# Side-chain swaps in a minibinder against oligoendopeptidase F

The target is oligoendopeptidase F from *Allomuricauda*, possibly a single domain of it. Its site is mostly helical, with hydrophobic patches bordered by charged residues.

Target sequence: MKTRKISYFEWISAEEMHEQSKDWFMQLNFIRDEQRFFQDLIKNHTLDILDEKLFDESKKVVALLSEMEKSLIPLFKEVQKHKNQLEIMVDDVDQPEMEKAYQKSHQNISKKMGSYVVRYRSLKEKIFSLLKTVLKKRKRRRLLN

Starting 63-residue minibinder: MSSLTPAERREYFALRDFLIRRFALGEGAASLGEVLAALARFIELWRRIDEDLLRQVAELRRQ

Backbone model:
């Protein structure tokens, strides 16, 4: 028996959609903060890269991360708008036609969230691989004080 | 909501702080081995967080 009863396409109420949209909003805030963290890590290593192949790979990864940061913006705004609209509807008069429209929007956003997270995971694996390689190639260890 | 314990979640953010301080701010005297171990542990915890997120989104997309 499952304790989580999220049924997006069947019996999802405005209240349930609102709770899910709040979760998405928090998740996107976490992702945005994490992407800034990765940018800072990669930038600090690019100054130390003398290997031309590693430098080129770092530039590609930075470009992909910048692309992910740019594509986050419209998704974040869409989720925020959807969340705010649901908050008003939960507190207001029941409007069946409005609820159907929000359910459609909710479904579309859910798909966008899934696609984004999958693409971001693939990028994060590339970032980790790059960071490991760069660290191992720093043969001359020095204290960074 | 996450498979991480509260202690593991605190560890995740502590590892982020450690990594950024060593790379961006140059704080502390950390060996290559220590930084690589921290990165490996960070990746382990990160994967569990990311898998939880994917599971949640996949569940919402279907019935």
């Amino acid at each position: 028996m499952k304790t989580r009863k999220i049924s997006y396409f069947e019996w999802i109420s405005a209240e349930e959609m609102h709770e899910q949209s709040k979760d998405w909003f928090m998740q996107l805030n976490f992702i945005r903060d994490e992407q800034r963290f990765f940018q800072d890590l990669i930038k600090n290593h690019t100054l130390d890269i003398l290997d031309e192949k590693l430098f080129d790979e770092s530039k590609k990864v930075v470009a992909l991360l910048s692309e992910m940061e740019k594509s986050l913006i419209p998704l974040f705004k869409e989720v925020q708008k959807h969340k705010n609209q649901l908050e008003i509807m939960v507190d207001d008069v029941d409007q069946p036609e409005m609820e159907k429209a929000y359910q459609k929007s909710h479904q579309n956003i859910s798909k966008k969230m899934g696609s984004y997270v999958v693409r971001y995971r693939s990028l994060k694996e590339k970032i980790f691989s790059l960071l490991k390689t760069v660290l191992k190639k720093r043969k001359r260890r020095r204290l960074l004080n | 909501m996450s498979s991480l314990t509260p202690a593991e979640r605190r560890e995740y953010f502590a590892l982020r702080d450690f990594l950024i301080r060593r790379f961006a701010l140059g704080e502390g005297a950390a060996s290559l081995g220590e930084v690589l171990a921290a990165l490996a542990r960070f990746i382990e915890l990160w994967r569990r967080i990311d898998e939880d997120l994917l599971r949640q989104v996949a569940e919402l997309r279907r019935q």

The binder's first helix lies against target F30, F37 and L41, while its second runs from target L135 past F128 and R121 to W24. All structures and outcomes here are computed, so each verdict reflects a predicted interface rather than a measured affinity. Each variant is made from, and compared with, the baseline, meaning the best design so far.

## 1. L19A

Binder L19, in the first helix, rests against target F37. With L19A applied, predicted binding is greatly reduced. No reliable pose emerges, perhaps because alanine is too small to cover the aromatic ring.

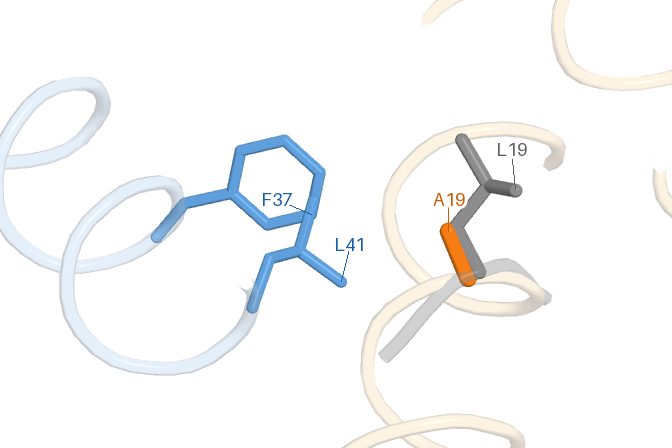
L19A overlaid on the baseline pose, with the old side chain gray, the new one orange, and target F37 and L41 blue. Throughout, dashed lines are the polar contacts of just the one model drawn; the description keeps to bonds found in a majority of the models.

## 2. R16N

R16N changes a first-helix arginine that forms a salt bridge with target D33 and lies against F37. The predicted outcome is a steep decline in binding. The binder's placement becomes uncertain; asparagine is polar but may lack the necessary reach.

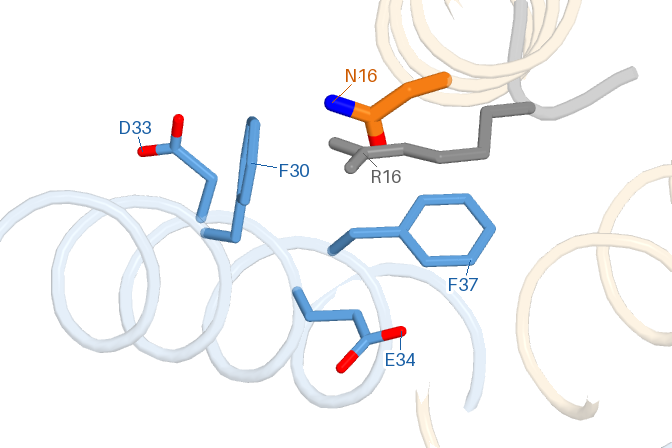
R16N near target F30, D33, E34 and F37.

## 3. R16I

R16I puts a hydrophobic residue in place of the same arginine, beside target D33 and F37. Taken on its own, it appears to strongly disfavor modelled binding. No dependable complex results, possibly because a short, branched, nonpolar chain suits this partly charged surface poorly.

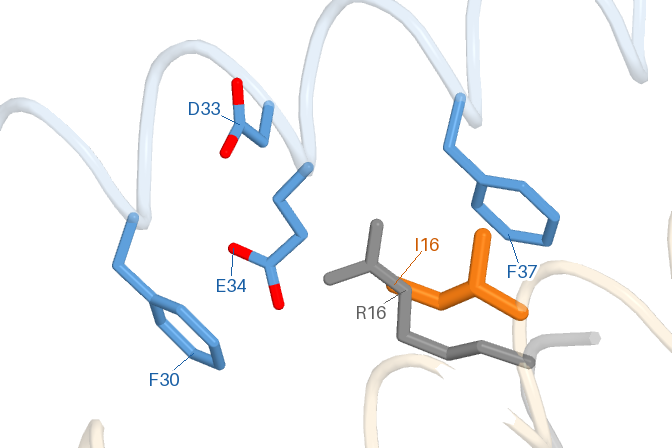
R16I near target F30, D33, E34 and F37.

## 4. L25I+F42W+L53T+V57K

Binder L25 has no steady target contact. In the second helix, F42 meets target F37, F38 and F128, L53 meets target Q27 and V117, and V57 meets target G114. With all four swaps applied, binding is expected to fall sharply. The pose is unresolved. Crowding by tryptophan or lost hydrophobic packing could contribute, but no swap is isolated.

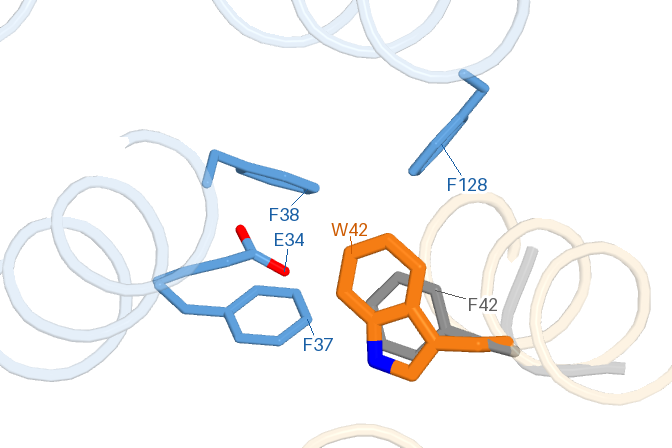
F42W overlaid on the baseline pose, among target E34, F37, F38 and F128.

## 5. L60A

L60A shortens a leucine near the end of the second helix that contacts target Q20 and W24. The predicted outcome is an improvement in binding, and L60A joins the baseline. Alanine only grazes target Q20, W24 and S110, while binder R61 gains a backbone hydrogen bond with target S110. Less bulk may let this end settle more comfortably.

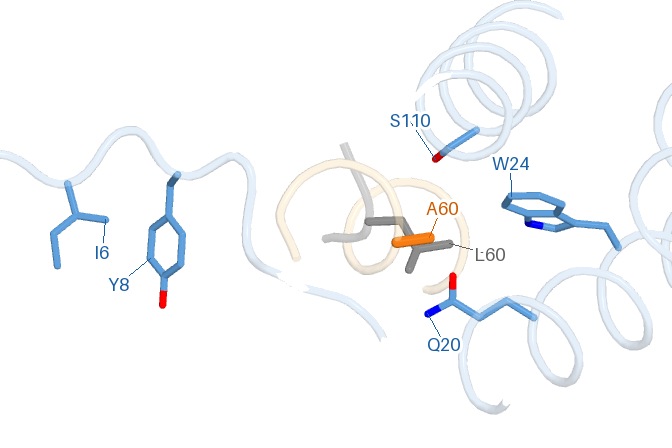
L60A with target I6, Y8, Q20, W24 and S110.

## 6. Y12S

Binder Y12, in the first helix, leans on target F30 and hydrogen-bonds to E34. By itself, Y12S appears highly unfavorable for predicted binding. No convincing pose remains. Serine keeps a hydroxyl but probably cannot replace the ring's packing and reach.

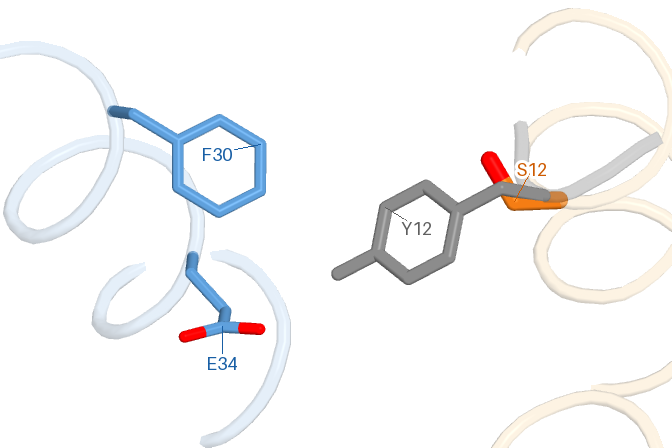
Y12S overlaid on the baseline pose, beside target F30 and E34.

## 7. W46Y

Binder W46, midway along the second helix, sits among target R121, K124, E125 and F128. With W46Y applied, predicted binding is reduced. Tyrosine retains only K124 and F128, suggesting that the smaller ring fills this space less well. Elsewhere, binder F23 loses target V134, and binder L32 shifts from target L135 to R138.

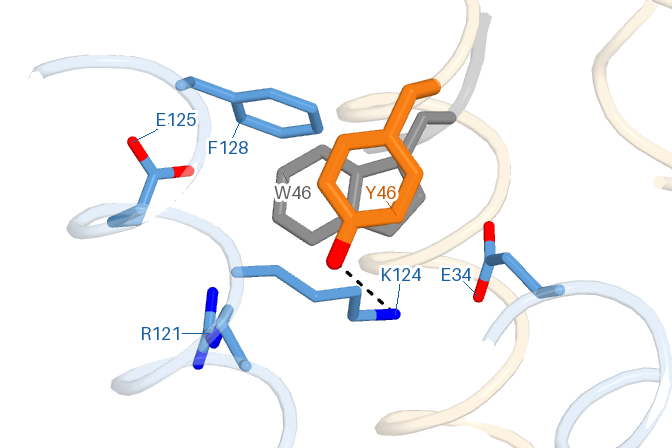
W46Y among target E34, R121, K124, E125 and F128.

## 8. D50Y

D50Y replaces a second-helix aspartate that forms salt bridges with target R121 and K124. The computed outcome is a large decline in binding. The binder cannot be placed reliably, plausibly because a bulky neutral ring cannot pair with these positive charges as a carboxylate does.

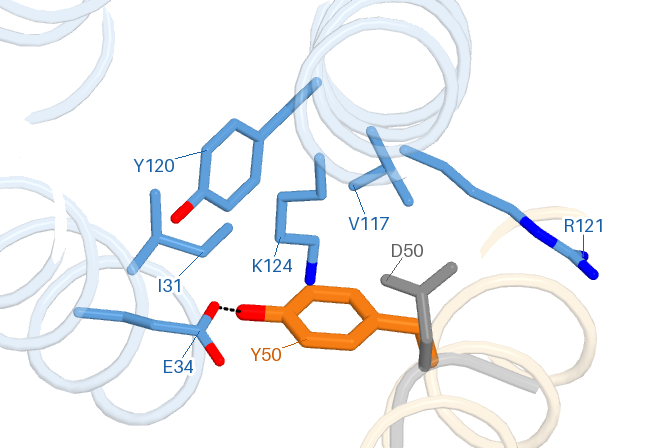
D50Y with target I31, E34, V117, Y120, R121 and K124.

## 9. R16W

Binder R16 still pairs with target D33 and contacts F37. Taken alone, R16W appears to weigh heavily against predicted binding. No trustworthy pose is found. Size is evidently insufficient here, and a rigid ring may fit where a flexible polar chain did only with difficulty.

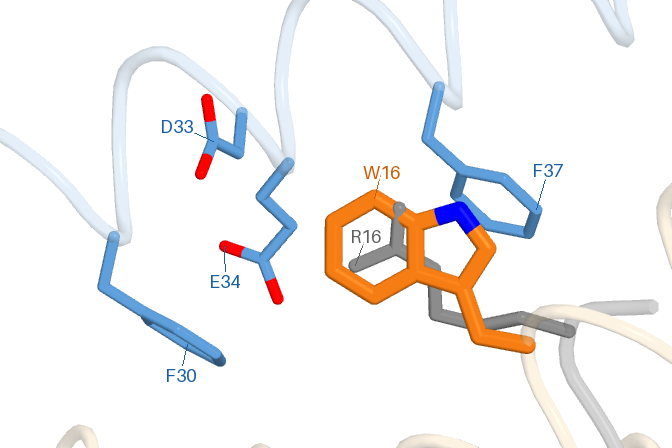
R16W near target F30, D33, E34 and F37.

## 10. L32I

Binder L32, early in the second helix, touches target L135 and K139. With L32I applied, predicted binding is greatly enhanced, and the swap is carried forward.

Isoleucine keeps both contacts and adds target R138 and R142, so its branching may better match the nonpolar stems of these basic residues. Farther away, binder W46 gains a hydrogen bond to target E34 as binder Y12 loses its own, and binder L53 reaches target I31. Binder E51 loses its salt bridge to target R121, and binder V57 leaves target G114.

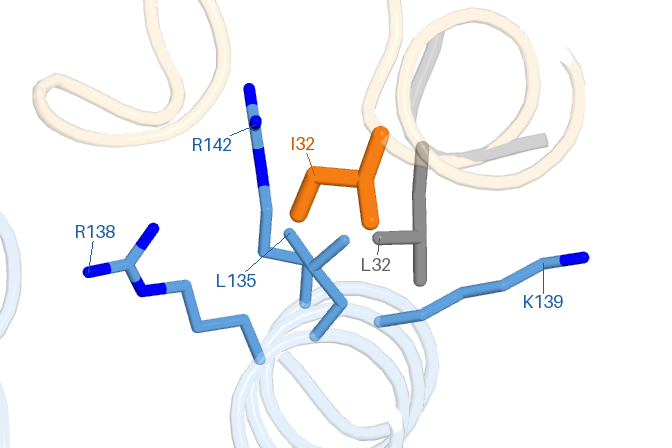
L32I with the earlier binder overlaid on the new pose, beside target L135, R138, K139 and R142.

## 11. V35T+D50S+A60Y+R61E

These swaps all fall in the second helix. Binder V35 touches target L135, D50 bridges target R121 and K124, A60 meets target W24, and R61 has a backbone hydrogen bond with target S110. The predicted outcome is a severe decline in binding, with no well-defined pose. Losing the D50 charge would be consistent with D50Y, although any of the other swaps could contribute.

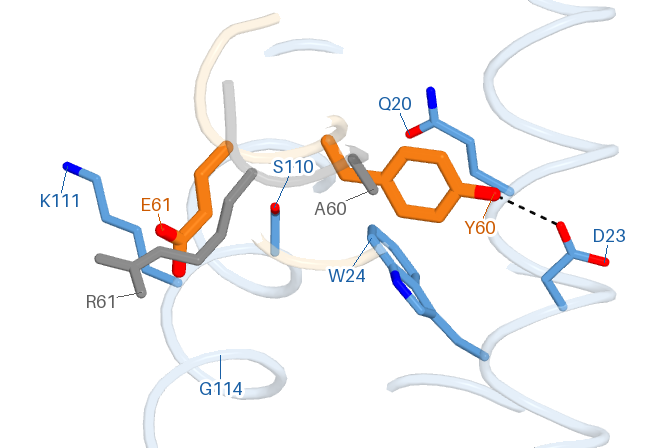
A60Y+R61E with target Q20, D23, W24, S110, K111 and G114.

## 12. F13I+I32P+I43V+L54E

Binder F13, in the first helix, has no persistent contact in this baseline. In the second, I32 meets target L135, R138, K139 and R142, I43 meets target F128, and L54 meets target V117, V118 and R121. Taken together, the swaps appear to strongly disfavor modelled binding.

Binder I13 stays unengaged and V43 keeps target F128, but P32 loses target L135 and R138. Binder E54 forms a salt bridge with target R121 while losing V118. Reduced packing and helix distortion by proline are plausible causes that cannot be separated here.

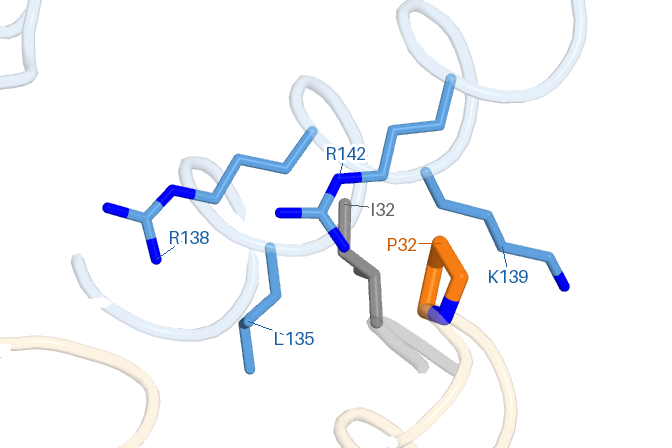
I32P beside target L135, R138, K139 and R142.

## 13. Y12R

Binder Y12 now rests on target F30 without the hydrogen bond to E34. With Y12R applied, expected binding is much reduced. Arginine also touches F30, so the contacts do not explain the drop, though an aromatic partner may suit that ring better.

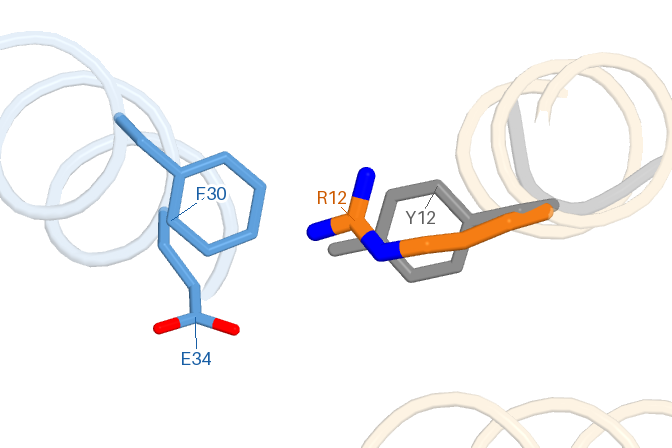
Y12R beside target F30 and E34.

## 14. R16D

R16D reverses the charge of the binder arginine that contacts target D33 and F37. The predicted outcome is a major decline in binding. The pose is uncertain; aspartate is short and is probably also repelled by target D33 and E34.

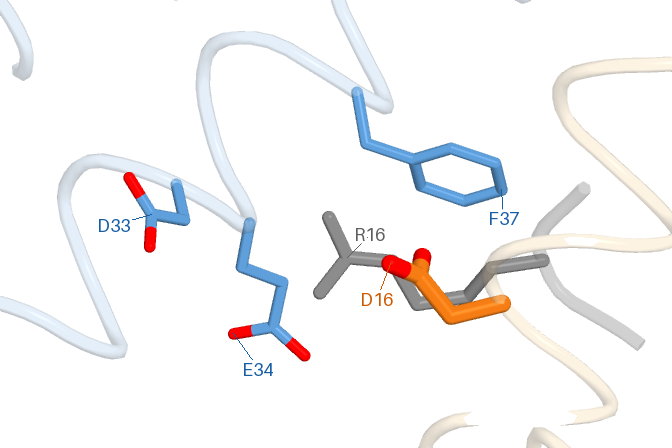
R16D near target D33, E34 and F37.

## 15. Q56R

Binder Q56, in the second helix, hydrogen-bonds to target Q27. On its own, Q56R appears roughly neutral for predicted binding and is not retained. Arginine instead forms a salt bridge with target D23, perhaps an even trade of polar contacts. Binder E51 also regains its bridge to target R121, while binder L54 loses target V118.

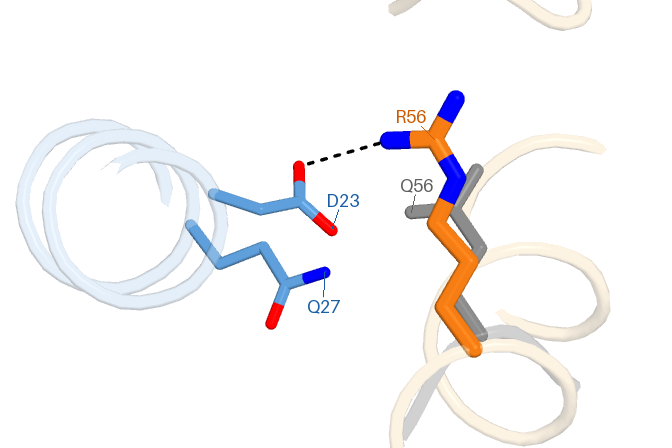
Q56R with target D23 and Q27.

## 16. V35A

Binder V35, in the second helix, sits against target L135. With V35A applied, predicted binding is approximately maintained, and the baseline keeps valine. Alanine still reaches L135, suggesting that little bulk is needed here, and binder V57 picks up target V117.

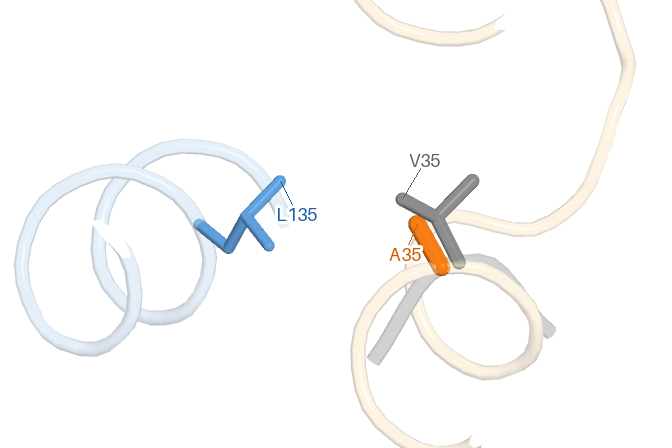
V35A beside target L135.

## 17. R16Q+I43E+E51D+R61Q

These swaps span both helices. Binder R16 contacts target D33 and F37, I43 rests on target F128, E51 only brushes target R121, and R61 has a backbone hydrogen bond with target S110. The predicted outcome is an improvement in binding, and all four are kept.

Binder Q16 retains target F37 without the D33 salt bridge, which is therefore dispensable in this combination. Binder E43 keeps target F128 and pairs with K132, while binder D51 pairs with target R121. Binder Q61 hydrogen-bonds to the backbone of target S110 and touches K111. The hydrogen bond to target E34 returns from binder W46 to Y12. The new salt bridges may help, but no single swap can be credited.

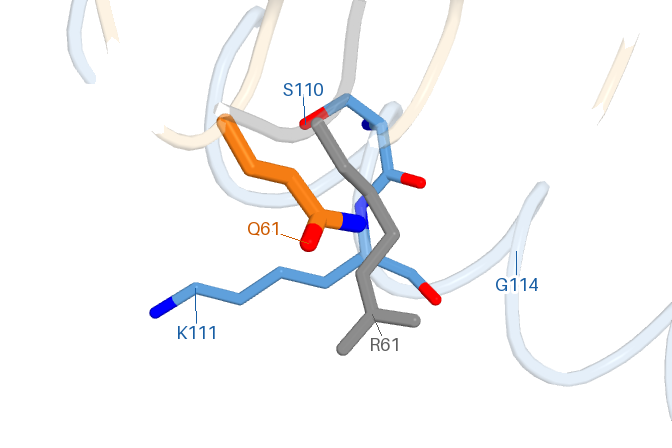
R61Q with target S110, K111 and G114.

## What the target wants from a binder

The best design carries R16Q+L32I+I43E+E51D+L60A+R61Q. Its interface is confidently modelled, and its predicted binding is far better than that of the starting design.

Final sequence: MSSLTPAERREYFALQDFLIRRFALGEGAASIGEVLAALARFEELWRRIDDDLLRQVAEAQRQ

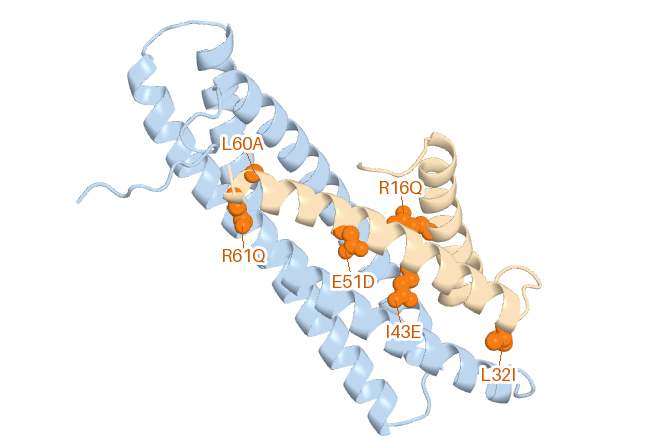
The final complex, with the target pale blue, the binder pale orange, and side chains that differ from the start as orange spheres.

On the binder's first helix, the predictions favor tyrosine at position 12 against target F30 and a leucine-sized hydrophobe at 19 against target F37. Position 16 seems to need a long, flexible, polar chain: arginine, or glutamine in the combination tested.

On the second helix, they favor isoleucine at 32 near target L135, tryptophan at 46 against target K124 and F128, and a small residue at 60. Acidic side chains appear to suit target R121, K124 and K132, with direct support for binder D50 and only joint support for E43 and D51. Binder positions 35 and 56 tolerate alanine and arginine, respectively.

The predictions argue against shrinking binder positions 12, 19 or 46, placing arginine at 12, putting short or bulky aromatic side chains at 16, and giving up the carboxylate at 50.